Scientist: How can a nanobody grip a mostly helical surface that mixes small hydrophobic side chains with charged ones? Our target is the PTS-dependent dihydroxyacetone kinase operon regulator, a sigma-54 dependent transcriptional regulator from Enterobacteriaceae.

Target sequence: MIYLNICFTEQATDDVSATRLSTSLSFAEVEKEAIINAAQVTGGRIQEMSALLGIGRTTLWRKMKQHGIDAGQFKRRV

Starting nanobody: QVQLQESGGGLVQAGESLRLSCAASGGTASIYRMGWFRQAPGKEREFVASILAVDGETYAMDFVKGRFTISRDNSKNTLYLQMNSLKPEDTAVYYCAALAAYYSGGRYRVPFYWGQGTQVTVSS

Predicted complex (target, then binder):
Amino acid sequence: MIYLNICFTEQATDDVSATRLSTSLSFAEVEKEAIINAAQVTGGRIQEMSALLGIGRTTLWRKMKQHGIDAGQFKRRV
Amino acid sequence: QVQLQESGGGLVQAGESLRLSCAASGGTASIYRMGWFRQAPGKEREFVASILAVDGETYAMDFVKGRFTISRDNSKNTLYLQMNSLKPEDTAVYYCAALAAYYSGGRYRVPFYWGQGTQVTVSS
Repeated sequence: MIYLNICFTEQATDDVSATRLSTSLSFAEVEKEAIINAAQVTGGRIQEMSALLGIGRTTLWRKMKQHGIDAGQFKRRV
Repeated sequence: QVQLQESGGGLVQAGESLRLSCAASGGTASIYRMGWFRQAPGKEREFVASILAVDGETYAMDFVKGRFTISRDNSKNTLYLQMNSLKPEDTAVYYCAALAAYYSGGRYRVPFYWGQGTQVTVSS
């Protein structure tokens, strides 16, 4: 598992490095699952997801569109 | 399997400081990000701050910026949260969390691990 952690980290060293991740088929499944998990634990709140994942809000919105992820599905009723 | 153990919580007066610790053990090489969440009574669990394992880059929510500092001791696999200028609104159970990534069963897996939580109570 060390290799995935290293590769993912190297490709995501800045807030726009998600572009490098999106060009690798080996990381698409990881990226989608990571975004879904972040949405589950934050209730889909974009600002919290952005900070948790370490990517900008614009990049996060683009990735969610690419993966077909709707943040509204993770909201909790209060 | 990653195991997380928080410590350092307690009862303090408003304006005081606390430092929370989280010791990580088990499959810690797969961890790529660690962070802190908190949950006040009757509220949803909310994200506080995170740190990237490889280079220590940190992210924190605006409601704690300038007061809370997240850090990690790479040699000890220990995550810290330094909480300064505490307010009664900071009263919550604080949870350590770890985001791991690994390949198993023909697919990539990105599990989220939680500690048991440590209580922080800030009285006015």

Colleague: It has to cover greasy patches while giving any buried polar groups a partner. All structures and binding effects here are model predictions, not experimental findings. Numbering runs sequentially along each chain, without an antibody scheme.

Scientist: Does the candidate Y103A/Y108L, in CDR3, leave affinity intact?

Colleague: No, predicted affinity drops. Both mutations remove aromatic surface, but neither this candidate nor the start has a reliable pose, so I can't point to a lost contact.

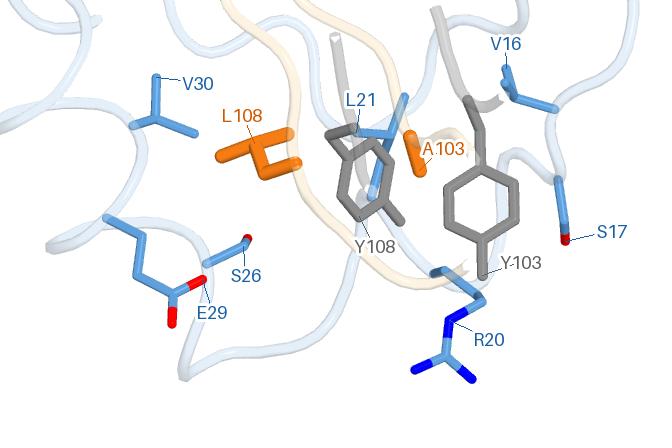
Y103A/Y108L near target R20, L21 and V30, with old side chains gray, new ones orange and target residues blue. Here and below, any dashes link polar atoms that lie close in one sampled model; the discussion ignores those that don't recur across predictions.

Scientist: Would S50Q/V54T in CDR2, with Y102F in CDR3, be preferred over the start?

Colleague: No, the start is predicted to bind better. The mutations lengthen one polar side chain, add a hydroxyl and remove another, but the placement stays too uncertain to interpret.

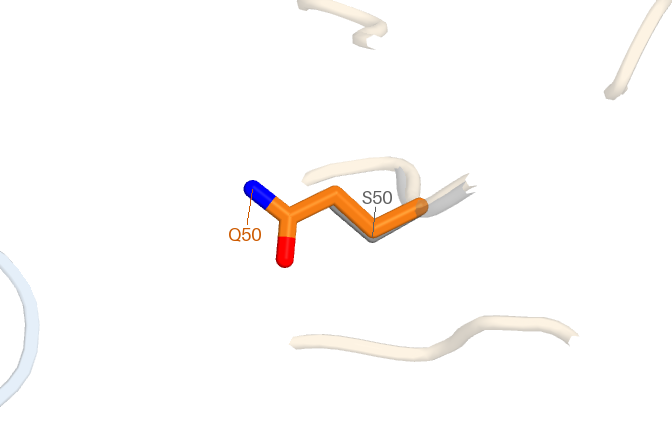
S50Q, with the old binder laid onto the new pose and no target residue close enough to draw.

Scientist: Does R33W/Y59L, in CDR1 and CDR2, improve binding?

Colleague: No, modelled binding worsens. A positive charge and a phenol give way to hydrophobic groups, with no dependable pose to show which matters.

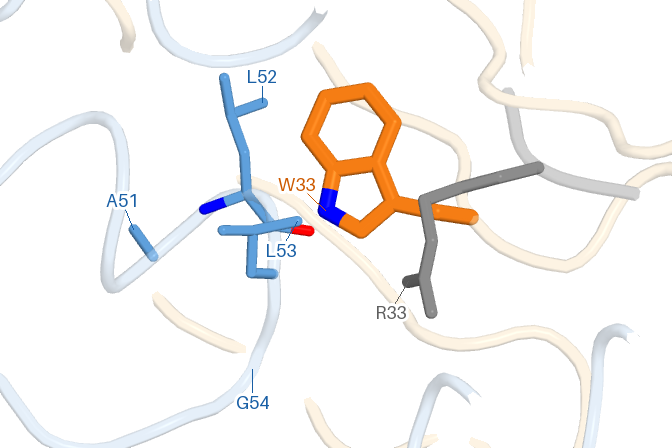
R33W near target A51, L52, L53 and G54.

Scientist: Does affinity survive D55E in CDR2 with Y102R/R109Q in CDR3?

Colleague: No, it is expected to fall. An acid lengthens and a positive charge moves along CDR3, but the docking remains unresolved and offers no explanation.

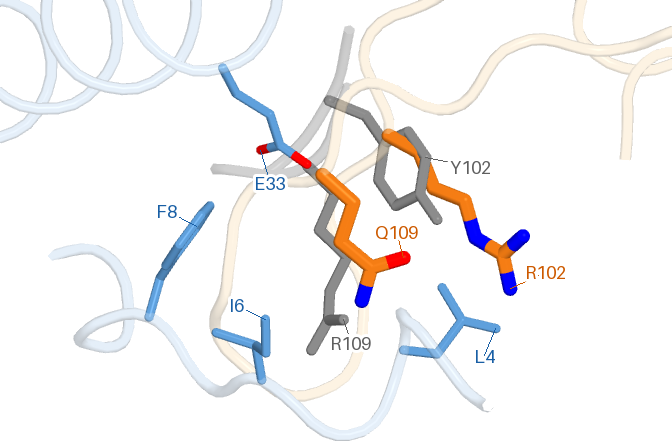
Y102R/R109Q near target L4, I6, F8 and E33, with the old binder laid onto the new pose.

Scientist: Would L52N/E57Q, both in CDR2, be preferred over the start?

Colleague: Yes, it is predicted to bind better and becomes the current lead. A defined pose emerges, although binder N52 only grazes target N5 and Q57 has no lasting contact. Shedding a hydrophobic group or a negative charge may help indirectly; these contacts don't account for the gain.

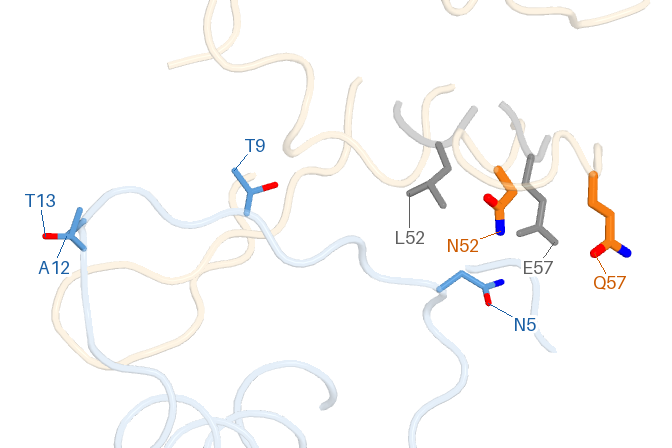
L52N/E57Q near target N5, T9, A12 and T13.

Scientist: Does Y59S/Y108L/F112M improve on that?

Colleague: No, predicted binding is far worse, and the pose becomes unreliable. In the current lead, binder Y59 rests on target A51 and G54, hydrogen bonding to the G54 backbone. Binder Y108 lies against target F8, S26 and V30, and F112 against V41 and L52. Removing these rings together plausibly costs too much packing.

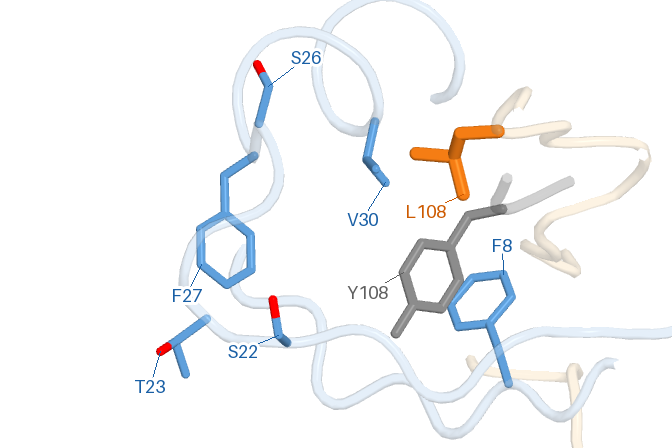
Y108L near target F8, S26, F27 and V30.

Scientist: Does V54F/Y59S, with P111G in CDR3, leave affinity intact?

Colleague: Predicted affinity actually increases, making this the current lead. The pose shifts. Binder V54 lies against target C7, whereas F54 meets N5. Binder S59 gives up G54 but nestles against target A51 and hydrogen bonds to its backbone. G111 brushes target N37, where proline has no steady contact.

Elsewhere, binder S50 gains a hydrogen bond to the target L52 backbone, and binder Y32 and L99 reach target V30 and A34, while contacts with target F8, T9 and Q47 go. A smaller residue 59 and a more flexible CDR3 may allow this reseating, but Y59S also appears in the previous candidate, so context matters.

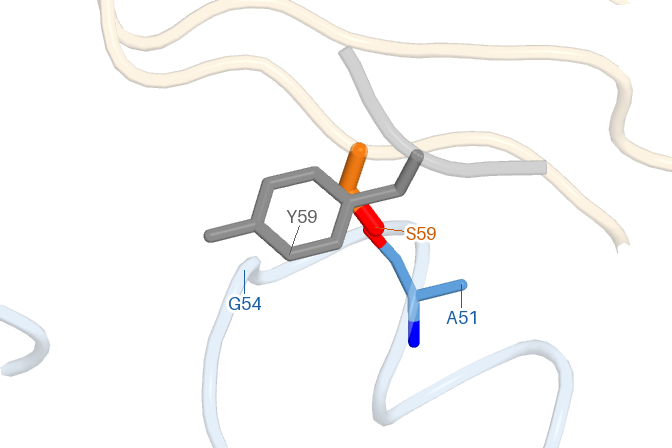
Y59S near target A51 and G54.

Scientist: Would D55R/S59Q/R107Y be preferred over the current lead?

Colleague: No, the lead is predicted to bind far better, and the candidate has no settled pose. Binder D55 has no stable partner and R107 only skims target E33. Glutamine may be too long to reproduce serine's bond to the target A51 backbone, though the charge changes could also contribute.

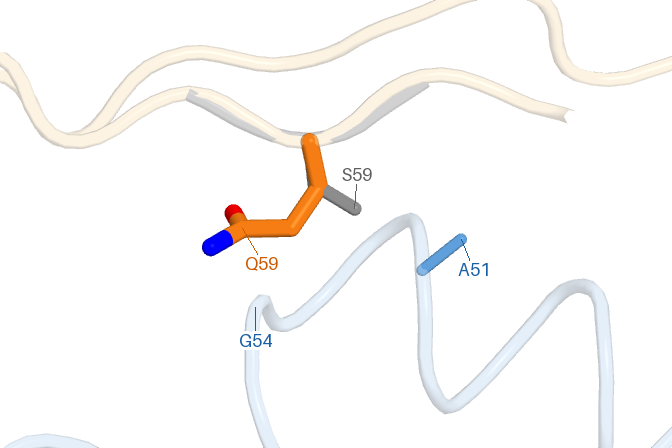
S59Q near target A51 and G54, with the variant laid onto the earlier design's pose.

Scientist: Does S59K/Y108F improve binding?

Colleague: No, computed binding is much worse, with no trustworthy pose. Phenylalanine could in principle keep binder Y108's packing against target L25. I suspect the long, charged lysine beside target A51 more, but neither mutation is isolated.

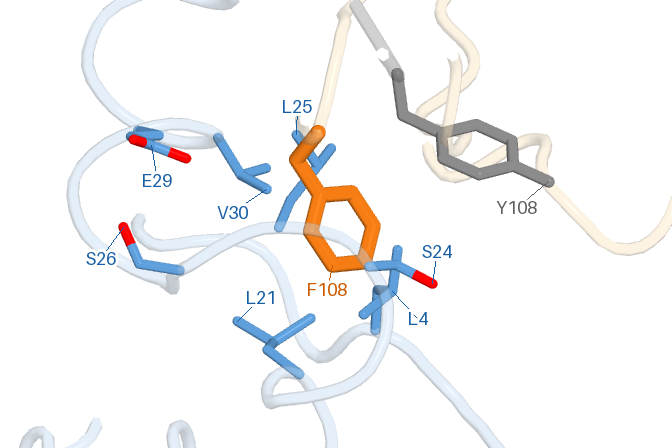
Y108F near target L21, L25 and V30, with the variant laid onto the earlier design's pose.

Scientist: Is affinity preserved with S50A/S59V?

Colleague: No, predicted affinity falls sharply and the pose is lost. Binder S50 hydrogen bonds to the backbone of target A51 and L52, and S59 to that of A51. Alanine and valine are compact but lack hydroxyls, suggesting that small size alone is insufficient here.

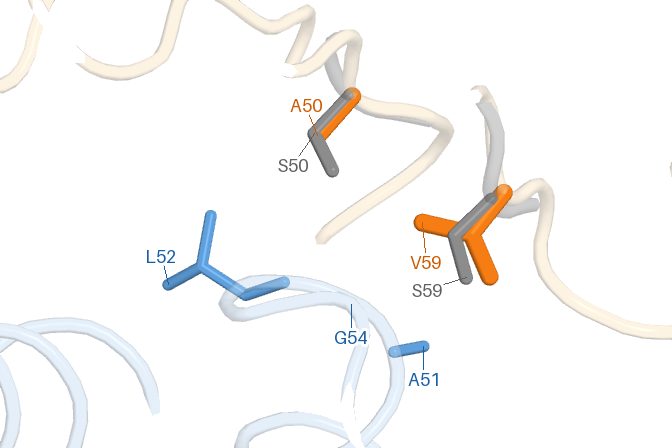
S50A/S59V near target A51, L52 and G54, with the variant laid onto the earlier design's pose.

Scientist: Would S50V/S59M be favored over the current lead?

Colleague: No, the lead is expected to bind far better. The same serine bonds are forfeited, and no clear pose remains. Extra hydrophobic surface apparently can't compensate, perhaps because backbone groups at the end of this target helix need polar partners.

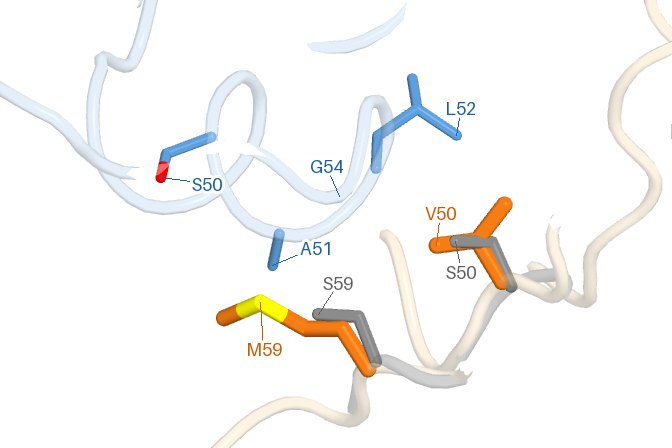
S50V/S59M near target A51, L52 and G54, with the variant laid onto the earlier design's pose.

Scientist: Does R33N/F112Y strengthen binding?

Colleague: No, modelled binding is far weaker and the placement becomes uncertain. Binder R33 lies along target L52 and L53 and hydrogen bonds to their backbone, a reach asparagine probably lacks. Binder F112 sits against target N37, V41 and L52, where an added hydroxyl might be crowded. Either could be responsible.

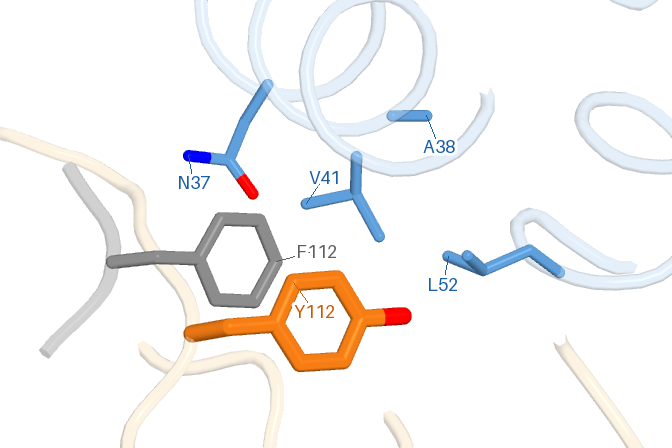
F112Y near target N37, A38, V41 and L52.

Scientist: Does D55E/G111T/F112L leave affinity intact?

Colleague: No, predicted affinity drops steeply, although a pose persists. Binder E55 newly grazes target I2, and T111 brushes N37 as glycine does. L112 keeps target V41 but loses N37 and L52. Binder R33 also loses its packing on target L52 and its bond to L53, and L99 leaves target A34. A new salt bridge from binder R107 to target E29 doesn't compensate. Leucine may underfill the ring's space, though threonine could also restrict the loop.

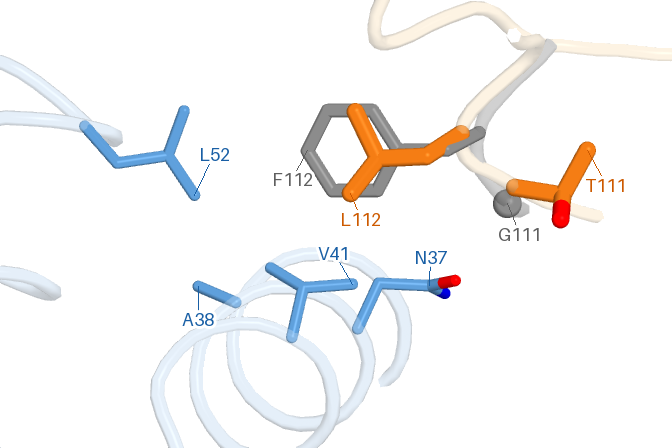
G111T/F112L near target N37, A38, V41 and L52.

Scientist: Would S59F/R107L be preferred over the current lead?

Colleague: No, the lead is favored by a wide predicted margin, and the candidate has no firm pose. Phenylalanine can't make serine's bond to target A51, and leucine removes a positive charge near target E33. Tyrosine fits position 59 in the earlier pose, so any objection to a ring may be specific to this arrangement.

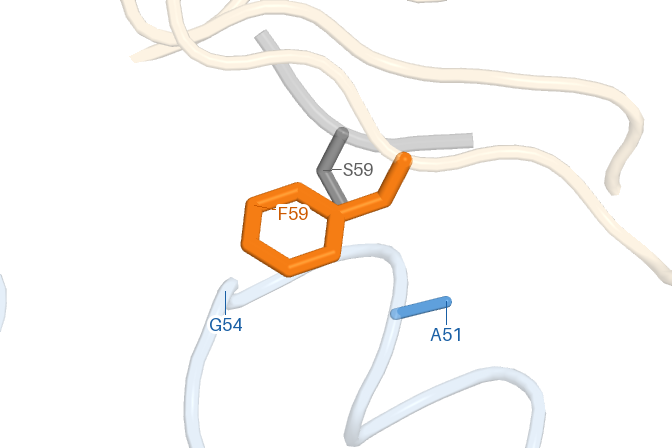
S59F near target A51 and G54.

Scientist: Does Y32F in CDR1, with A101L in CDR3, improve binding?

Colleague: Yes, predicted binding improves, and this becomes the current lead. The pose shifts: binder Y32 contacts target I6 and V30, whereas F32 settles on L4. Binder L101 now covers target V30, while alanine holds no steady contact. Binder R107 gains a salt bridge to target E29, as L99 and Y108 release target A34 and L25. Better hydrophobic coverage is a plausible reason, with the credit undivided between the mutations.

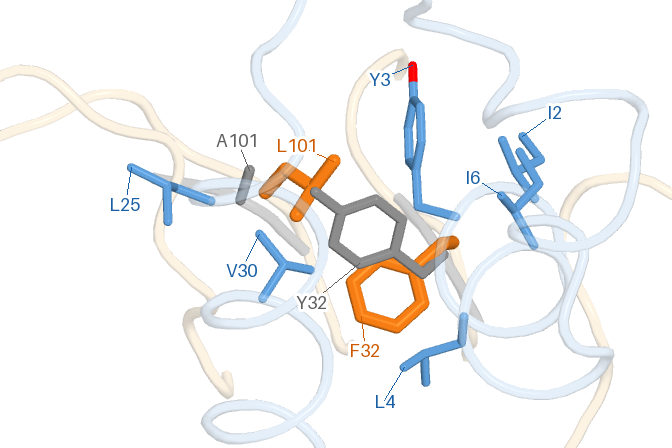
Y32F/A101L near target L4, I6, L25 and V30.

Scientist: Does affinity hold up with R107G/R109L in CDR3?

Colleague: No, it is predicted to fall substantially. Binder R107 forms salt bridges with target E29 and E33, and R109 with E33; neither replacement keeps a steady contact. The pose moves, bringing binder L101 and Y108 onto target L25 but breaking the F32 contact with target L4, the L101 contact with V30, and the V110 backbone bond to E33. The arginines probably anchor CDR3 on this acidic patch.

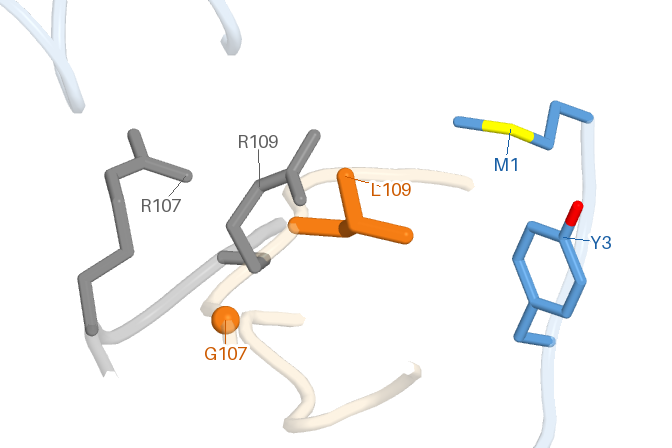
R107G/R109L near target M1 and Y3, with the old binder laid onto the new pose.

Scientist: Which design is best overall?

Colleague: The one carrying Y32F/L52N/V54F/E57Q/Y59S/A101L/P111G. It is predicted to bind far better than the start, with a confidently modelled interface.

Its sequence: QVQLQESGGGLVQAGESLRLSCAASGGTASIFRMGWFRQAPGKEREFVASINAFDGQTSAMDFVKGRFTISRDNSKNTLYLQMNSLKPEDTAVYYCAALALYYSGGRYRVGFYWGQGTQVTVSS

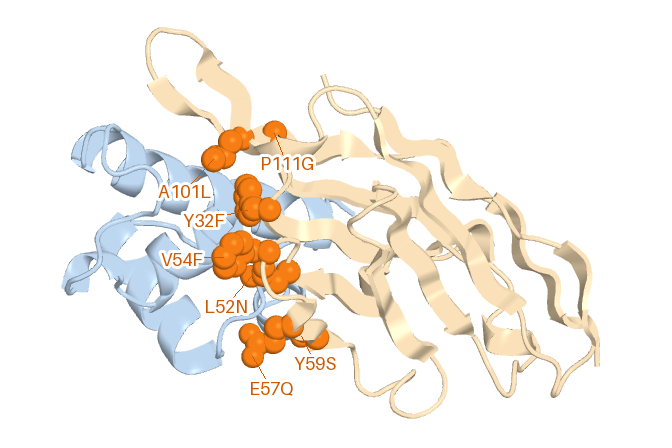
The whole final complex, with the target pale blue, the binder pale orange and side chains that differ from the start as orange spheres.

Scientist: So what does this target want from a binder?

Colleague: The predictions favor polar partners for the backbone around target A51 and L52, supplied by binder R33 and S50, with a small serine at 59 alongside, now only packing against A51. They favor positive side chains at binder 107 and 109, facing target E29 and E33.

Hydrophobic packing completes the grip: binder F112 on target N37 and V41, L101 and V110 on V30, F32 on L4, and F54 on I2. The framework contributes too, with binder F37, F47 and W114 covering target V41 and L52 between them, and E44 pairing with target R45.

Since every candidate combines mutations, individual preferences remain inferences. In this pose, the predictions argue against making serines 50 and 59 bulky or hydrophobic, shortening R33, replacing F112, or stripping the positive charges from CDR3.